# Replacements in a nanobody against a myxococcal 2Fe-2S protein

The starting design is a 122-residue nanobody whose three binding loops rest on a largely acidic face of its target, a 2Fe-2S iron-sulfur cluster binding domain-containing protein from Myxococcia.

Target sequence: MATVRFLNTDDGEVEVEVPLGTSLLEAAQKAHAPEGSACGGVCACSTCHVHVKKGLNLLSEMEDEENDILDKAFDVEAVSRLGCQAKVEREGVLEVVITRESYETWYNEHPKERHARDERIKLTGSPRTRP

Starting nanobody: QVQLQESGGGSVQAGGSLTLSCAASGYDDGIPYMGWFRQAPGKENEGVAAISPYSRRTTYADSVKGRFTISRDNAKDTVYLRMNSLKPEDTAIYYCASGRSLRYLTTNADYWGQGTQVTVSS

In silico complex, binder last:
Amino acid sequence: MATVRFLNTDDGEVEVEVPLGTSLLEAAQKAHAPEGSACGGVCACSTCHVHVKKGLNLLSEMEDEENDILDKAFDVEAVSRLGCQAKVEREGVLEVVITRESYETWYNEHPKERHARDERIKLTGSPRTRP
Amino acid sequence: QVQLQESGGGSVQAGGSLTLSCAASGYDDGIPYMGWFRQAPGKENEGVAAISPYSRRTTYADSVKGRFTISRDNAKDTVYLRMNSLKPEDTAIYYCASGRSLRYLTTNADYWGQGTQVTVSS
Repeated sequence: MATVRFLNTDDGEVEVEVPLGTSLLEAAQKAHAPEGSACGGVCACSTCHVHVKKGLNLLSEMEDEENDILDKAFDVEAVSRLGCQAKVEREGVLEVVITRESYETWYNEHPKERHARDERIKLTGSPRTRP
Repeated sequence: QVQLQESGGGSVQAGGSLTLSCAASGYDDGIPYMGWFRQAPGKENEGVAAISPYSRRTTYADSVKGRFTISRDNAKDTVYLRMNSLKPEDTAIYYCASGRSLRYLTTNADYWGQGTQVTVSS
């Protein structure tokens, strides 16, 4: 098992425990974190782009196809991965930041959730789903 | 802050050997993909060798295959380049580098060292 901690969800920091072999995209789905995936996780787009602030070496090696897509992404950093391609291979703690592009992509694909989020912000000043 | 510090450069006669070291600091979770580049006078920077975080894969430029060996010691956050059968054409400034993948380290790096001179005389 590994701990994946998403640092910047609408509810702040959220973590999940996942078995080895789990992708960071699958971990985000389990955590209900807004990591987009316009191509459905087939390494054809950069909308699952995350920054791995801690635990980058716990992940599978980056293949050439992932590298080439990342080279075209917004906000590429030394710690960038495509969440659909980055699989947890070692136990430990990962700290993951969802990129702005990935966050917006998720809400573009989930308009009901975007509306609900906008209403929470209007009513409470916060996107949080939990008190 | 990430810092890469090379050592082990110097002068050697053709056919000789040298081992370069690169000590890395600023990595909390261990050092990432590591590599060596070189730049000879009047030439472009070229990737020489690279190694994955747990030594599962290595790459080498064709010009150094069989003569150079990259290795790493993760306990010391250090990477090495053992250079055997040196030729005058190996004369260059050698740079330690770190990056996000082996593919990236063929032409680029996220962080660079200051460089160390290797001179091979005939």

Numbering runs sequentially along each chain, following no antibody scheme. In CDR1, Asp29, Gly30 and Ile31 lie along target Lys54, Gly55 and Asn57. In CDR2, Ser52 and Arg57 engage target Glu61. In CDR3, Arg100, Ser101 and Arg103 cover target Met62, Asp64, Asn67 and Asp68.

Every structure and effect here is computed, and no binding was measured. Each mutant is compared with the parent, the best design so far.

## D110N

Problem: What follows from neutralizing Asp110 in CDR3?

Solution: D110N is predicted to be helpful and is carried forward. Either side chain rests against target Ala78, but binder Arg100 gains a hydrogen bond to target Asn67. Shedding a negative charge may suit this acidic surface.

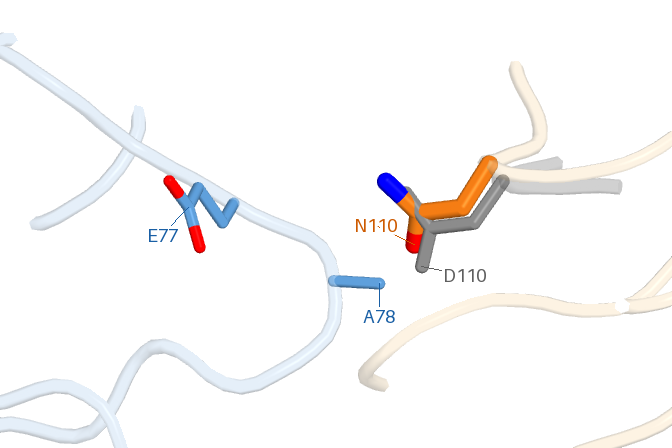
D110N near target Glu77 and Ala78, with the old side chain gray, the new one orange and target residues blue. These views use one predicted model apiece and draw its polar contacts as dashes; a bond that most other predictions lack is treated as absent in the text.

## D29N, S101T and R103K

Problem: How do three conservative replacements fare together?

Solution: The mutant is far less likely to bind, by the model. In the parent, Asp29 hydrogen-bonds to target Gly55, Ser101 to target Asn67, and Arg103 pairs with target Asp68. The mutant cannot be placed reliably, and no single replacement can be blamed.

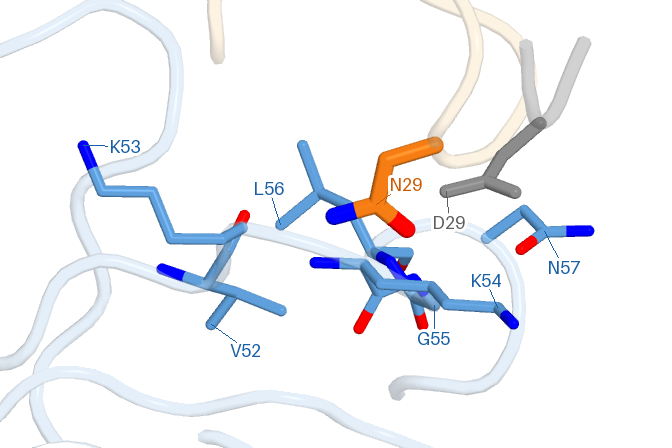
D29N overlaid on the parent's pose, beside target Lys54, Gly55 and Asn57.

## Y54I

Problem: What happens when a CDR2 tyrosine becomes isoleucine?

Solution: Y54I is expected to help, and this mutant becomes the parent. Tyr54 touched target Asn57 and hydrogen-bonded to target Arg90. Ile54 keeps only the first contact, but its backbone now bonds to target Glu61. The smaller side chain probably lets the loop settle around that carboxylate.

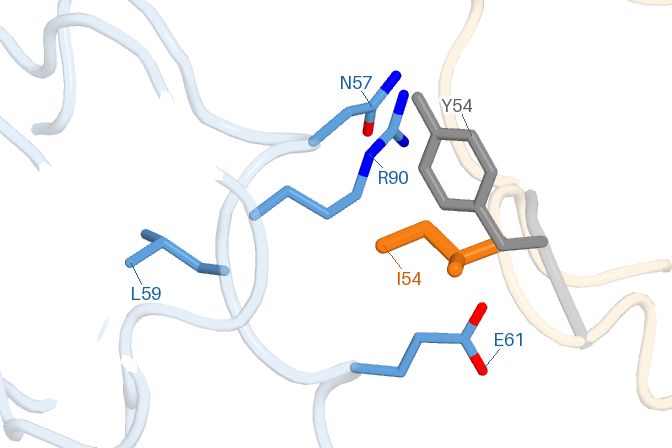
Y54I among target Asn57, Glu61 and Arg90.

## S101Y

Problem: How does tyrosine compare with Ser101 in CDR3?

Solution: The calculation strongly disfavors S101Y. Serine sits against target Met62 and hydrogen-bonds to target Asn67. No dependable pose emerges with tyrosine, perhaps because the ring has too little room.

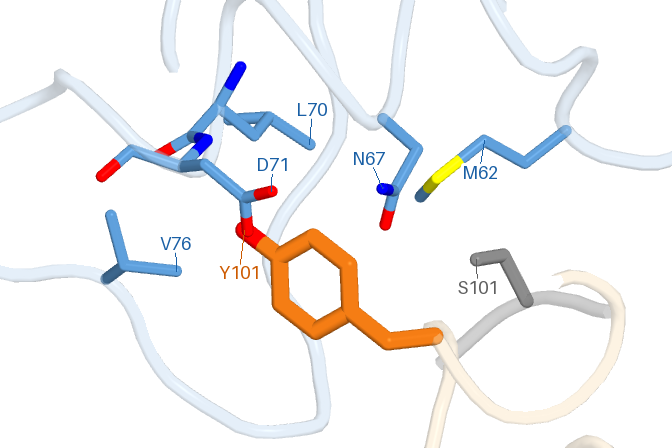
S101Y overlaid on the parent's pose, near target Met62, Asn67 and Leu70.

## S55G

Problem: What does removing the side chain of Ser55 in CDR2 do?

Solution: S55G is expected to hurt greatly. Serine bonds to target Glu61 through both backbone and hydroxyl, whereas glycine only grazes it. Binder Ile31 also loses its bond to target Asn57, and new packing elsewhere apparently cannot compensate.

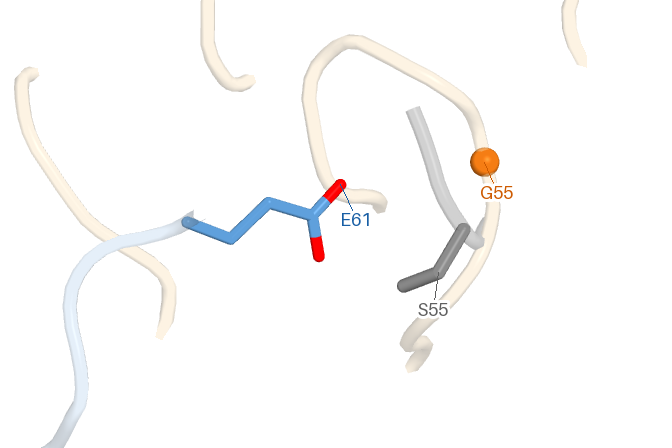
S55G beside target Glu61.

## D29G

Problem: How does glycine fare in place of Asp29 in CDR1?

Solution: D29G is predicted to be harmful. The backbone bond to target Asn57 survives, but the contact with target Lys54 and the bond to target Gly55 disappear. A side chain here seems to help anchor the loop.

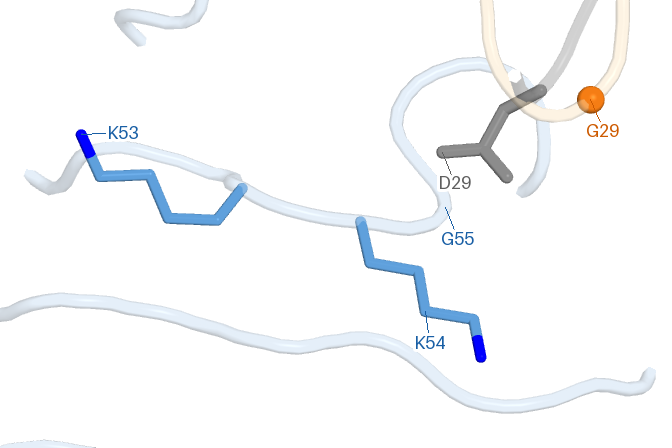
D29G beside target Lys53, Lys54 and Gly55.

## I31P, R103W and Y111R

Problem: What comes of a CDR1 proline combined with two CDR3 replacements?

Solution: This mutant is expected to be a much weaker binder, and its placement is uncertain. Proline lacks the backbone NH that Ile31 may offer target Asn57, and tryptophan cannot reproduce Arg103's salt bridges to target Asp64 and Asp68. Tyr111 had scarcely reached target Ala78. The three effects cannot be separated.

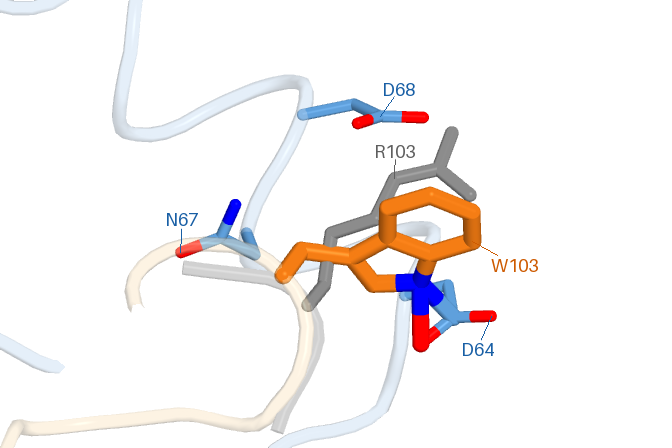
R103W near target Asp64, Asn67 and Asp68.

## I54F

Problem: How does a ring without tyrosine's hydroxyl fare at binder position 54?

Solution: I54F is disfavored by the calculation. Like tyrosine, phenylalanine touches target Asn57 and Arg90, but binder residues 54 and 55 lose their bonds to target Glu61. Binder Arg56 also approaches the like-charged target Arg90. The ring itself appears to displace the loop.

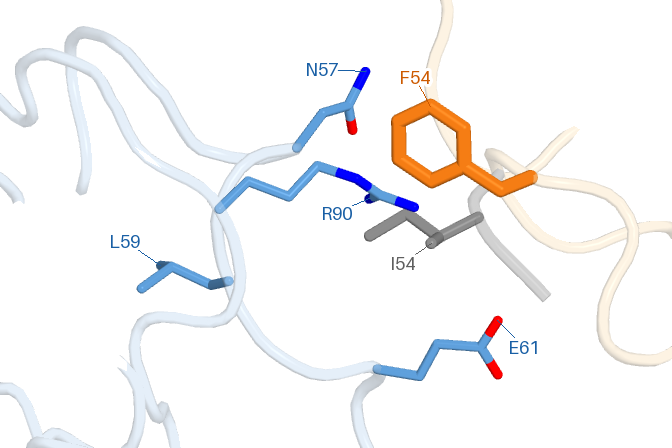
I54F among target Asn57, Glu61 and Arg90.

## R56S

Problem: What happens when Arg56 in CDR2 becomes serine?

Solution: R56S is predicted to be very harmful. Arginine only brushes target Glu61 and serine makes no lasting contact, so direct contacts do not explain this. The effect may be indirect, since binder Ile31 and Pro53 lose contacts with target Asn57.

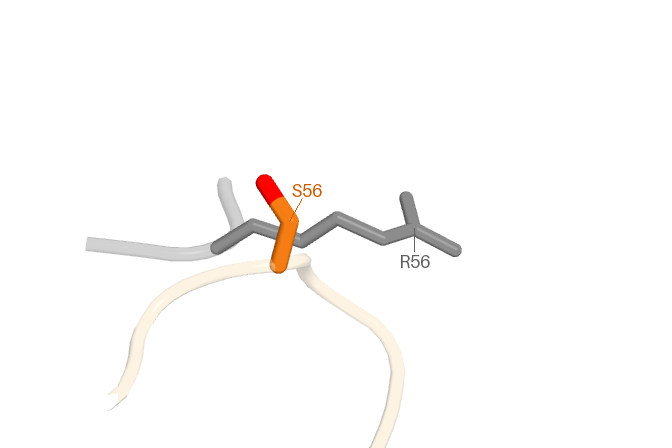
R56S, with no target residue near enough to draw.

## D29W, Y33H and Y111F

Problem: What do three new aromatic side chains across CDR1 and CDR3 do?

Solution: The mutant is expected to be a stronger binder and becomes the parent. Where Asp29 touched target Lys54, Trp29 lies against target Lys53, Leu56 and Val79, with backbone-to-backbone bonds to target Gly55 and Leu56. Phe111 settles onto target Ala78, while His33 gives up Tyr33's bond to target Met62. Burying the tryptophan against nonpolar groups is a plausible benefit, but no mutant isolates it.

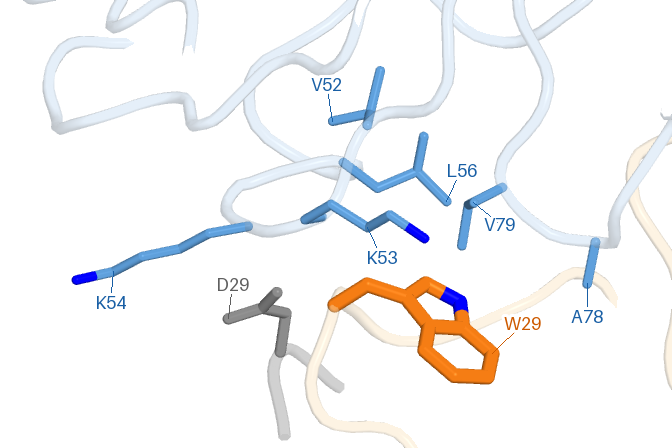
D29W near target Lys53, Leu56 and Val79, with the old binder overlaid on the new pose.

## R100F

Problem: How does phenylalanine compare with Arg100 in CDR3?

Solution: By the model, R100F makes binding far less likely. Arginine lies across target Met62 and Leu70, bonds to target Asn67 and forms a salt bridge with target Asp71. Phenylalanine offers only nonpolar packing, which may be why no convincing complex emerges.

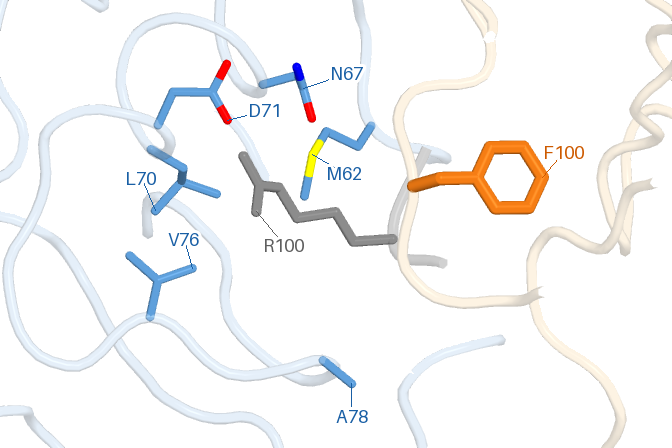
R100F overlaid on the parent's pose, near target Met62, Asn67 and Asp71.

## R100G

Problem: What if the same position has no side chain?

Solution: R100G is expected to hurt badly, again leaving the pose unresolved. Glycine can supply neither arginine's packing nor its polar tip. Since both a ring and an empty space fare poorly, arginine's own chemistry probably matters.

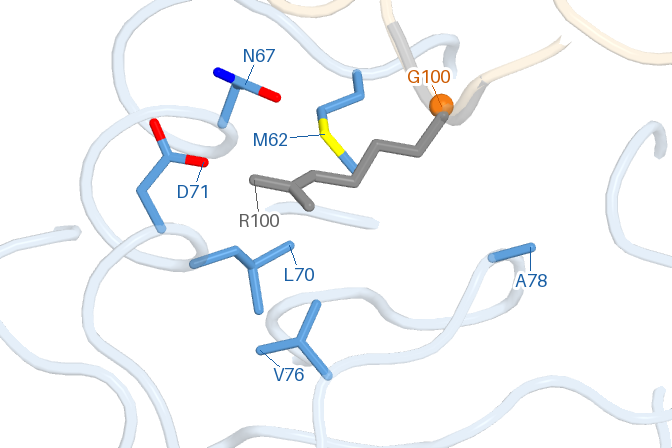
R100G overlaid on the parent's pose, near target Met62, Leu70 and Asp71.

## I54P

Problem: What does proline do at binder position 54?

Solution: I54P is heavily disfavored by the calculation. Proline touches target Glu61 but has no backbone NH to donate to it. Binder Trp29 also loses its backbone bonds to target Gly55 and Leu56, suggesting that the disturbance spreads to CDR1.

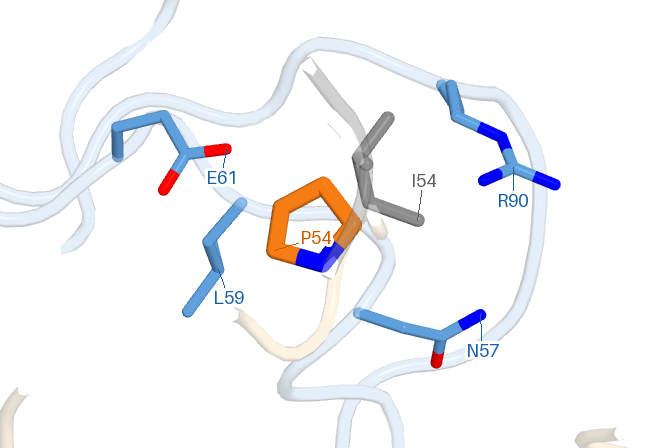
I54P among target Asn57, Leu59 and Glu61.

## S55G with Trp29 present

Problem: How does S55G fare in the current parent?

Solution: It is again predicted to be highly harmful. Gly55 makes no stable contact, and binder Ser52 and Ile54 also lose their bonds to target Glu61. The Ser55 hydroxyl seems to organize the loop around this acid.

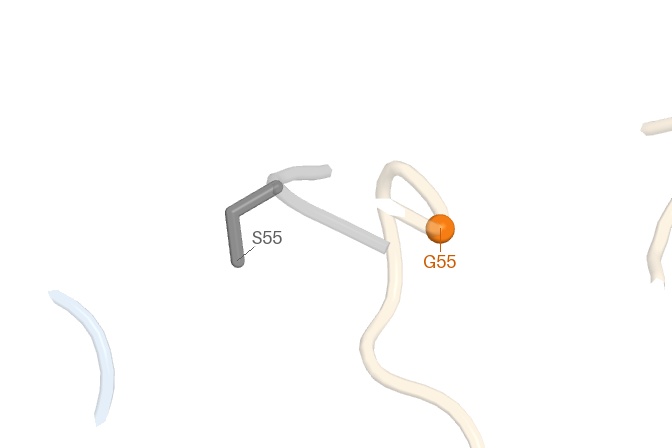
S55G with the old binder overlaid on the new pose and no target residue within drawing range.

## I54L, Y104R and N110D

Problem: What results from combining leucine in CDR2 with a new arginine and the original aspartate in CDR3?

Solution: A much weaker binder is expected. Leu54 merely skims target Arg90, and binder residues 54 and 55 stop bonding to target Glu61. Arg104, like tyrosine, hardly reaches target Asn67 and Asp71. Asp110 still touches target Ala78, but binder Arg100 loses its bond to the backbone of target Asn67. Either loop could be responsible.

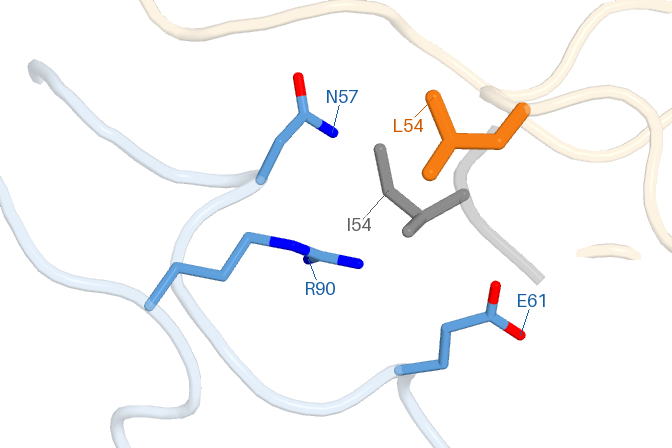
I54L among target Asn57, Glu61 and Arg90.

## R103K

Problem: What does exchanging binder Arg103 for lysine do on its own?

Solution: R103K is predicted to be harmless but brings no clear gain, so the parent stays. Lysine keeps the salt bridge to target Asp68 and still touches target Asp64, though without that second bridge. Either positive side chain appears adequate.

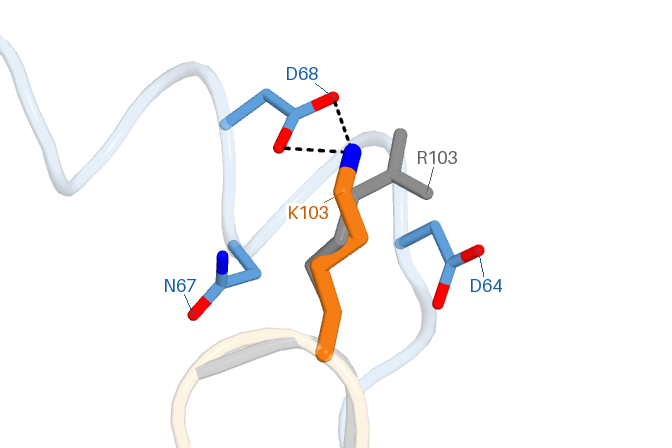
R103K near target Asp64, Asn67 and Asp68.

## I31V, I54H and R103G

Problem: What follows from one replacement in each loop?

Solution: The calculation strongly disfavors this mutant and gives it no trustworthy pose. Valine could retain Ile31's backbone bond to target Asn57, but histidine may disturb Ile54's bond to target Glu61, and glycine removes Arg103's salt bridges. Their individual shares are unknown.

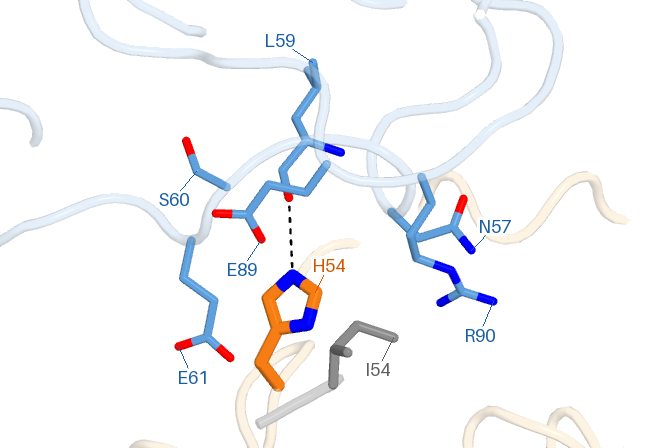
I54H among target Asn57, Glu61 and Arg90.

## I54Q

Problem: How does a flexible, polar side chain fare at binder position 54?

Solution: I54Q is expected to hurt severely. Glutamine bonds to the backbone of target Leu59 and Ser60 but lacks isoleucine's backbone bond to target Glu61. The nanobody shifts, and its Trp29 loses the bonds to target Gly55 and Leu56. The new bonds seem to cost more elsewhere than they provide.

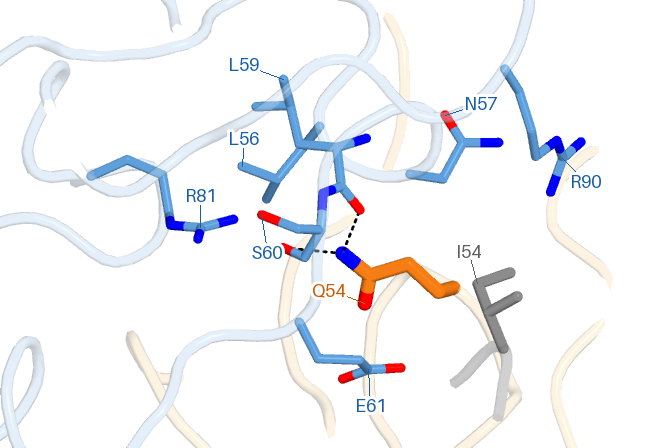
I54Q among target Asn57, Leu59, Ser60 and Glu61.

## The resulting design

The best design carries D29W, Y33H, Y54I, D110N and Y111F. It is expected to be a far stronger binder than the start, and its interface is predicted with confidence.

Final nanobody: QVQLQESGGGSVQAGGSLTLSCAASGYDWGIPHMGWFRQAPGKENEGVAAISPISRRTTYADSVKGRFTISRDNAKDTVYLRMNSLKPEDTAIYYCASGRSLRYLTTNANFWGQGTQVTVSS

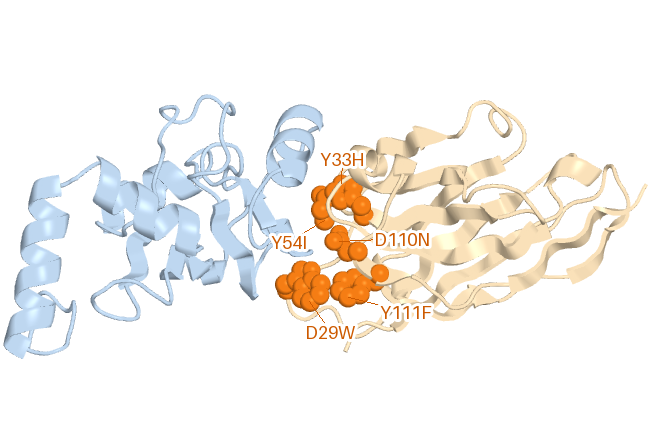
The whole final complex, with the target pale blue, the binder pale orange and the replaced side chains as orange spheres.

## What this target wants

The predictions favor a CDR2 that surrounds target Glu61 with hydrogen bonds from Ser52, Ser55 and the Ile54 backbone. Isoleucine is the only residue tried at 54 seen to make that bond. Binder Arg56 is also worth keeping despite its scant contact.

In CDR3, they favor positive charge facing the target's aspartates, with arginine at 100 and arginine or lysine at 103, alongside a small serine at 101 and neutral asparagine at 110. Binder Trp29 and Phe111 cover nonpolar spots, though they are supported only jointly with His33.

The calculations argue against glycine at binder positions 29, 55 and 100, aromatic rings at 54, 100 and 101, and proline or glutamine at 54.